The target is a beta-lactamase-like protein from Pseudomonadota: MERLLVTHGHVDHVGAVATLQRRLGLPVEGPHQDDAFWIEAVADQARHFGLDEGEPFTPTRWLVHGDTVTVGEETLDVLHCPGHTPGHVVYFSPSRRLALVGDVLFRGSVGRTDFPRSNHAQLLASIRDRLMPLGDDVAFIPGHGPGSTLGEERASNPFLGPHF

The starting binder is a nanobody: DVQLVESGGGLVQPGGSLRLSCAASGFTFSSYNMGWFRQAPGKEREFIGGIFVLSGSTYYAVSVKGRFTISRDNSKNTLYLQMNSLRPEDTAVYYCAATKFTPSGPFTDFDYWGQGTLVTVSS

Both chains are numbered sequentially, without an antibody scheme. All structures and binding outcomes here are computed predictions, and none comes from an experiment.

The site consists mostly of loops. The binder's CDR2 meets target Arg112, Thr113 and Asp114, its framework rests against target Pro158 and Phe159, and its CDR3 reaches target Asp12, Phe49, Phe106 and His144. Below, substituted residues belong to the binder and the residues they touch to the target.

## Mutant 1

The substitution is phenylalanine 52 to tyrosine, at a CDR2 ring that lies against Arg112. The mutant is inferior to the starting sequence by the score. It has no reliable modelled pose, so the cost of the added hydroxyl is unexplained.

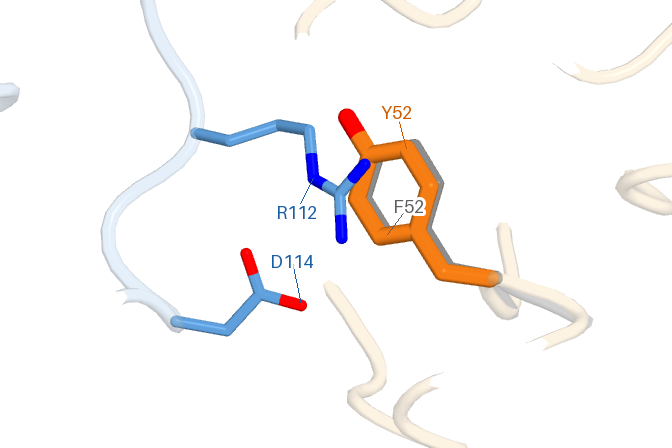
Phenylalanine 52 to tyrosine is shown with the old side chain gray, the new one orange, and target Arg112 and Asp114 blue. Only one of the repeated predictions is pictured each time, with dashes for its possible hydrogen bonds; a bond that most other predictions lack is treated as absent in the text.

## Mutant 2

Phenylalanine 52 to leucine accompanies glycine 105 to proline and proline 106 to glutamate in CDR3. Phe52 contacts Arg112, Gly105 grazes Arg112 and His144, and Pro106 rests on target Phe106 and His144. By the score, this combination is inferior. Its placement is uncertain, though moving a proline may distort the loop.

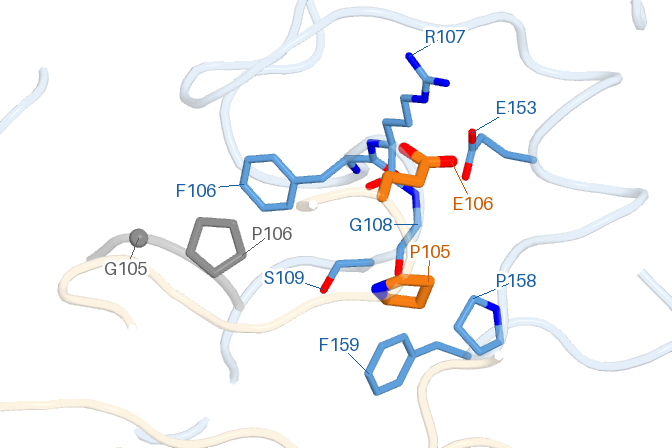
Proline 106 to glutamate and glycine 105 to proline are overlaid on the earlier pose near target Phe106, Ser109 and Phe159.

## Mutant 3

CDR3 takes threonine 102 to serine, serine 104 to aspartate and glycine 105 to alanine. Thr102 and Gly105 only brush the target, whereas Ser104 hydrogen-bonds to Asp12 and His144. The result is inferior by the score. No dependable pose emerges, but a carboxylate near target Asp12 could be repelled.

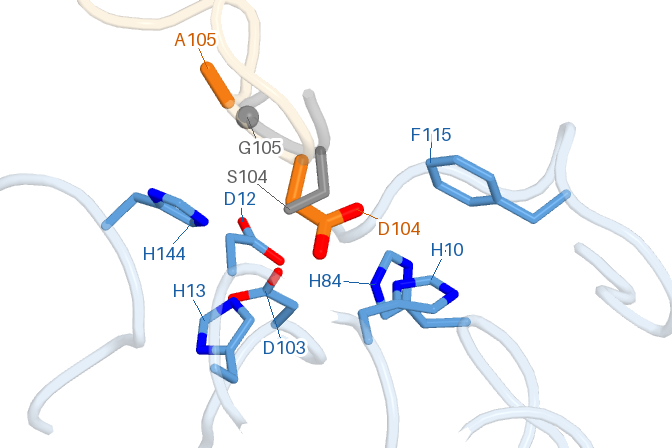
Serine 104 to aspartate and glycine 105 to alanine appear with target Asp12, Asp103 and His144.

## Mutant 4

Threonine 99 to arginine alters a CDR3 residue with no lasting target contact. The score rates the mutant inferior. Its position on the target is unresolved, and contacts offer no explanation.

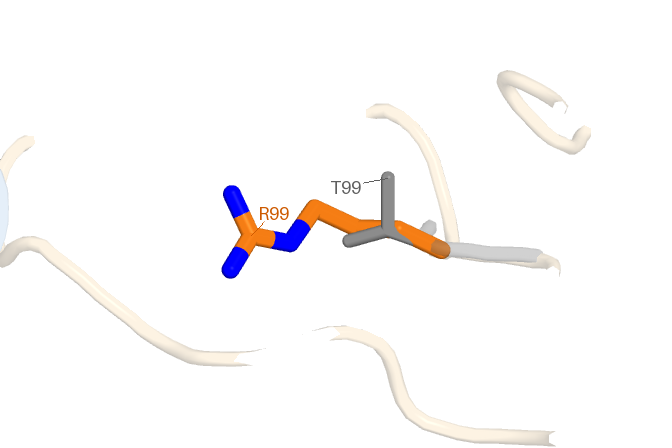
Threonine 99 to arginine is overlaid on the earlier pose, with no target residue close enough to draw.

## Mutant 5

This mutant combines serine 55 to threonine, tyrosine 59 to glycine and phenylalanine 107 to leucine. In CDR2, Ser55 hydrogen-bonds to Asp114, while Tyr59 bonds to Thr113 and Asp114 and lies against Arg112, His120 and Phe159. Phe107 in CDR3 grazes Ser109. The mutant proves inferior by the score and cannot be placed reliably. Losing the well-connected tyrosine is a plausible cause.

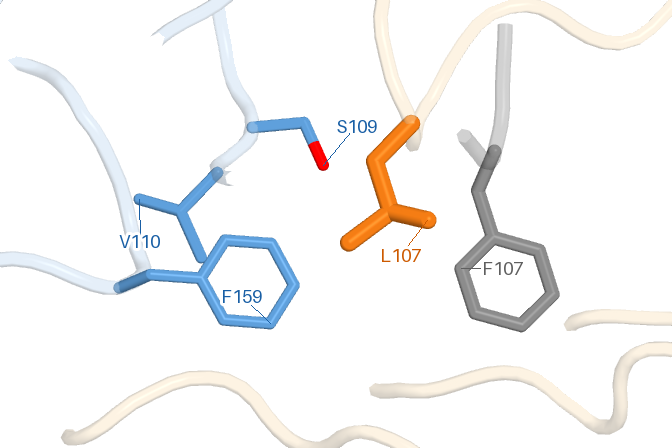
Phenylalanine 107 to leucine is overlaid on the earlier pose beside target Ser109, Val110 and Phe159.

## Mutant 6

Phenylalanine 52 to serine, serine 55 to arginine and phenylalanine 101 to valine replace residues touching Arg112, Asp114 and Phe49, respectively. Together they are inferior by the score. Without a trustworthy pose, the two CDR2 changes and the CDR3 change all remain possible causes.

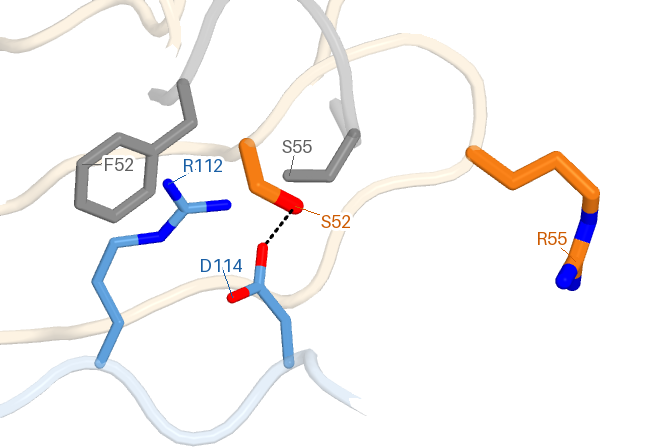
Phenylalanine 52 to serine and serine 55 to arginine are drawn with target Arg112 and Asp114.

## Mutant 7

The substitutions are serine 55 to histidine, tyrosine 59 to tryptophan and glycine 105 to asparagine. Ser55 and Tyr59 both hydrogen-bond to Asp114, and Gly105 skims Arg112 and His144. This mutant is inferior by the score. Its pose is uncertain, but three larger residues may crowd the interface.

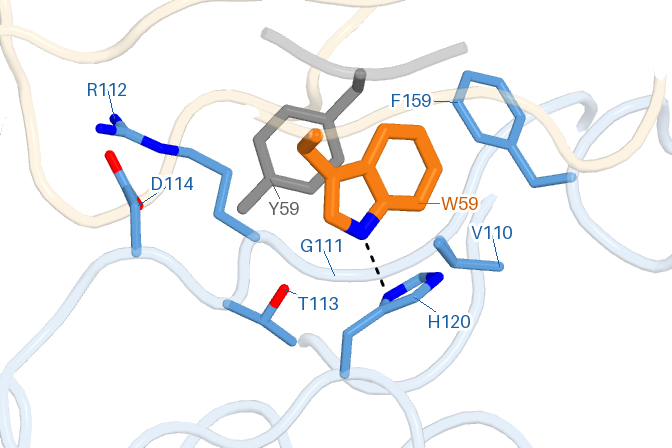
Tyrosine 59 to tryptophan appears among target Arg112, Thr113, Asp114, His120 and Phe159.

## Mutant 8

Serine 57 to glutamate in CDR2 joins phenylalanine 101 to tryptophan and proline 106 to leucine. Ser57 hydrogen-bonds to Asp114, Phe101 contacts Phe49, and Pro106 contacts target Phe106 and His144. The score is essentially unchanged, so the start remains the parent sequence.

Leu106 forms backbone hydrogen bonds with Ser109 and Val110 and nestles against Phe159. However, Glu57 sits near the like-charged Asp114, Trp101 loses steady contact, and binder Tyr59 and Ser104 lose hydrogen bonds. Gains and losses seem to cancel.

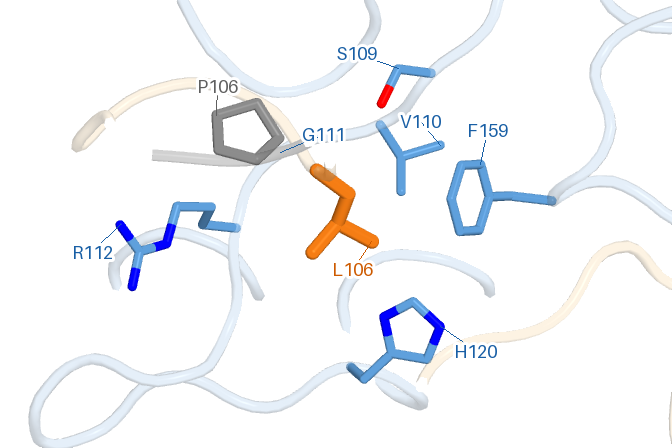
Proline 106 to leucine is shown near target Ser109, Val110 and Phe159, with the old binder overlaid on the new pose.

## Mutant 9

Phenylalanine 101 to proline replaces the ring resting on Phe49. The mutant is superior by the score and becomes the parent sequence.

Pro101 hardly reaches Phe49, but contacts shift elsewhere. Binder Glu44 forms a salt bridge with target Arg107, and binder Leu54 meets target Phe115. Binder Phe52 moves from Arg112 to Asp114, which loses its bond to binder Ser55. Proline restricts the backbone, so it probably acts by reshaping CDR3.

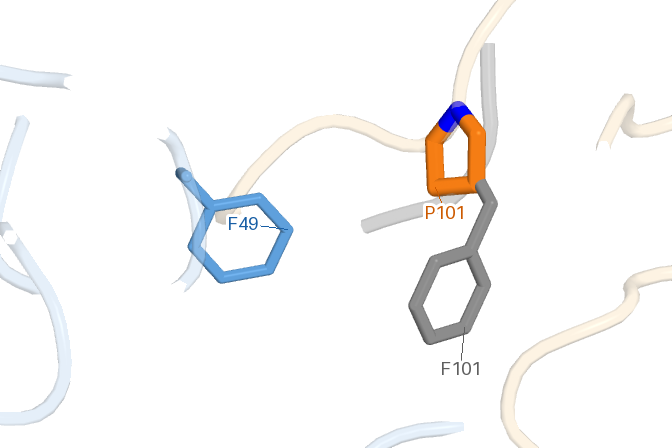
Phenylalanine 101 to proline is shown beside target Phe49, with the old binder overlaid on the new pose.

## Mutant 10

Threonine 102 to glutamine comes with serine 104 to asparagine and proline 106 to tryptophan. Thr102 now hydrogen-bonds to Arg112, Ser104 bonds to target Asp12, His13, Asp103 and His144, and Pro106 touches target Phe106. By the score, the mutant is far inferior. No reliable pose results, and the polar pocket around Ser104 may be too tight for a larger residue.

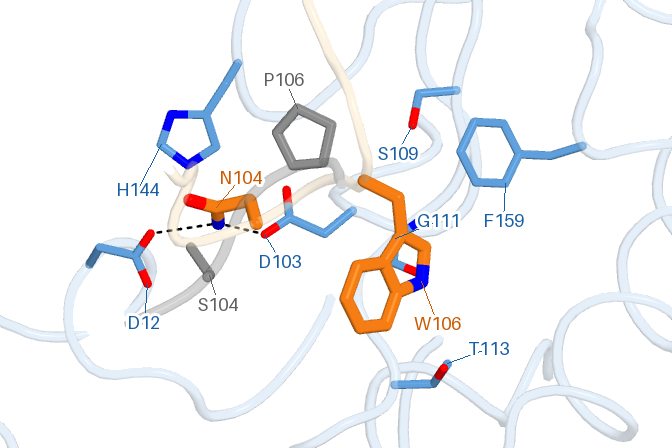
Serine 104 to asparagine and proline 106 to tryptophan appear with target Asp12, Asp103, His144 and Phe159.

## Mutant 11

Asparagine 33 to aspartate in CDR1 is combined with threonine 102 to leucine and phenylalanine 107 to alanine. Asn33 grazes Arg112, and Thr102 hydrogen-bonds to it. Phe107 now lies along Val110 to Thr113, His120 and Phe159, with backbone bonds to Ser109 and Val110. The combination is superior by the score, and all three substitutions are carried forward.

Asp33 forms a salt bridge with Arg112, although it also approaches Asp114. Leu102 and Ala107 keep their backbone bonds, while binder Glu44 loses its salt bridge. The new charge pair may drive the gain, but its effect is not isolated.

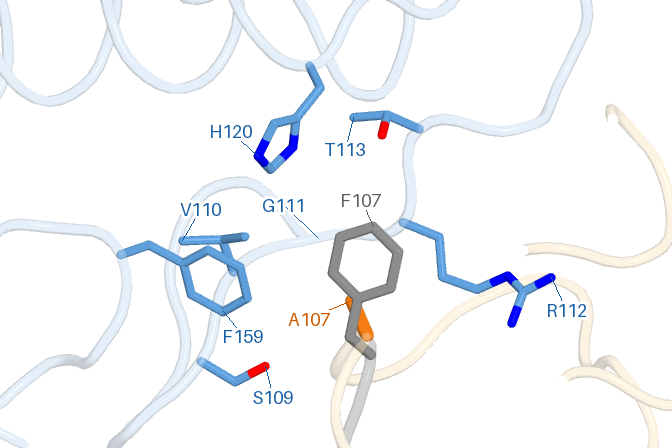
Phenylalanine 107 to alanine is drawn with target Ser109, Val110, Arg112 and Phe159.

## Mutant 12

Phenylalanine 52 to threonine is paired with alanine 107 to histidine. Phe52 covers Arg112 to Asp114, and the Ala107 backbone bonds to Ser109 and Val110. The pair is far inferior by the score. Thr52 still touches Arg112 and hydrogen-bonds to Asp114, but His107 loses both backbone bonds. Since phenylalanine can make those bonds, size alone is an unlikely explanation.

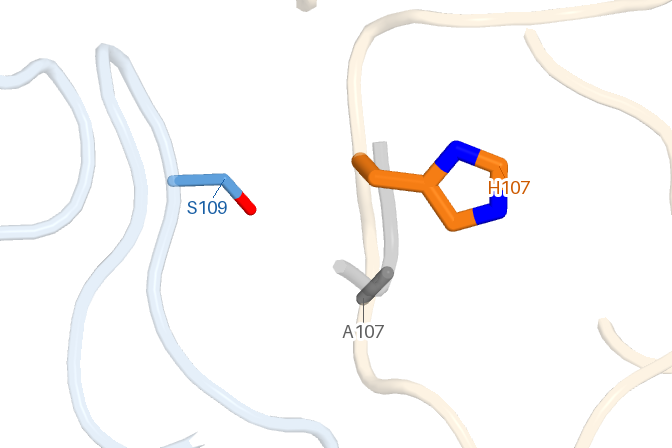
Alanine 107 to histidine is shown near target Ser109, with the old binder overlaid on the new pose.

## Mutant 13

This mutant carries serine 57 to arginine, leucine 102 to glutamine and glycine 105 to asparagine. Ser57 grazes Thr113, the Leu102 backbone bonds to Arg112, and Gly105 lightly touches several residues, including target Asp103 and His144. The score marks it as far inferior.

Arg57 bonds to the Thr113 backbone, and Gln102 keeps the bond to Arg112. Asn105 presses on target Phe106 and Arg112, while binder Ala107 loses its bond to Ser109. A side chain at 105 may displace the loop.

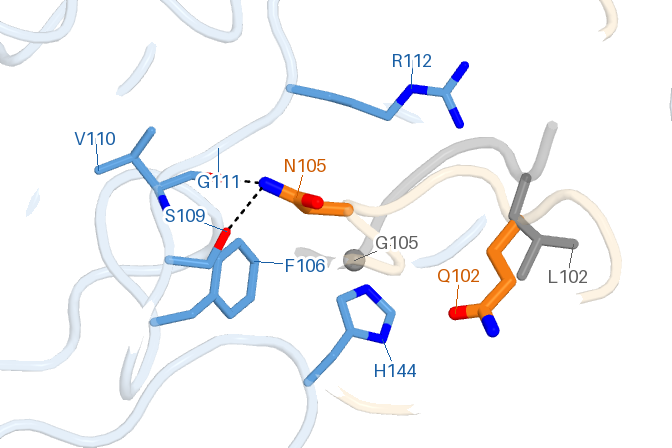
Glycine 105 to asparagine and leucine 102 to glutamine appear with target Phe106, Ser109 and Arg112.

## Mutant 14

Proline 103 to tyrosine and serine 104 to asparagine change neighbors in CDR3. Pro103 rests on Phe49, and Ser104 hydrogen-bonds to Asp12 and His144. Against the parent sequence, the mutant is far inferior by the score. It has no dependable pose. Mutant 10 shares Asn104, which suggests, without proving, that asparagine fits poorly here.

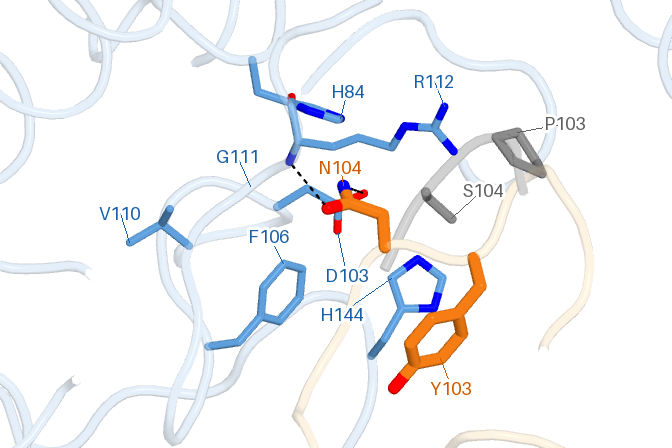
Serine 104 to asparagine and proline 103 to tyrosine are drawn with target His84, Asp103 and His144.

## Mutant 15

Phenylalanine 52 to tyrosine is made alongside leucine 102 to threonine. Phe52 lies over Arg112 to Asp114, and the Leu102 backbone bonds to Arg112. The mutant is superior by the score, and both substitutions are kept.

Tyr52 stays against Arg112 and Asp114 and adds a hydrogen bond to the Thr113 backbone, while Thr102 makes only faint contact. Tyrosine alone is inferior in mutant 1, so any benefit from it apparently depends on the other residues present.

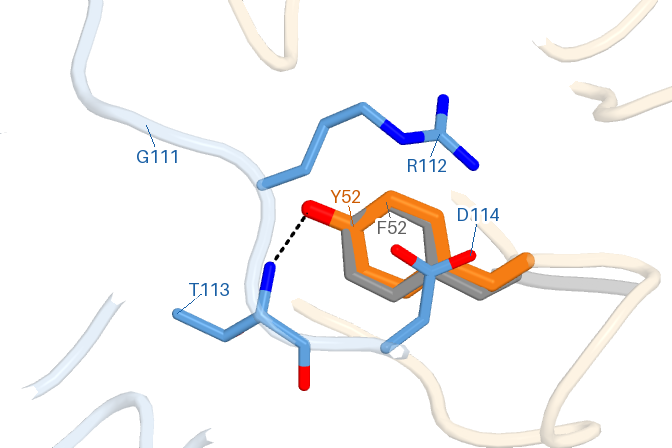
Phenylalanine 52 to tyrosine is shown with target Gly111, Arg112, Thr113 and Asp114.

## The final design and the target's preferences

Mutant 15 is the best overall: DVQLVESGGGLVQPGGSLRLSCAASGFTFSSYDMGWFRQAPGKEREFIGGIYVLSGSTYYAVSVKGRFTISRDNSKNTLYLQMNSLRPEDTAVYYCAATKPTPSGPATDFDYWGQGTLVTVSS

It differs from the start by Asp33, Tyr52, Pro101 and Ala107. It is far superior to the start by the score, and its interface is predicted with confidence.

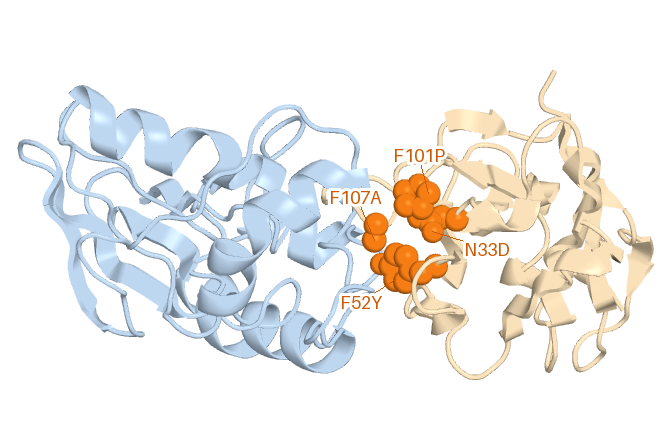
The final complex shows the target in pale blue and the binder in pale orange, with side chains that differ from the start as orange spheres.

The predictions favor a binder that surrounds target Arg112 with an aspartate at 33 and an aromatic ring at 52, tyrosine in the final context. Binder Phe47, Tyr59, Ala61 and Val62 supply aromatic and small nonpolar surfaces for target Pro158 and Phe159.

In CDR3, they favor proline at 101 and a compact Pro103, Ser104, Gly105, Pro106 stretch, whose serine bonds to target Asp12 and His144. Alanine suffices at 107, where the backbone pairs with target Ser109 and Val110, and binder Thr108 adds bonds to Ser109.

They disfavor arginine at 99, as well as mutants that enlarge 104 or 105, remove the ring at 52, replace Tyr59 or put histidine at 107. Apart from arginine 99, these cautions rest on combined substitutions and are less certain individually.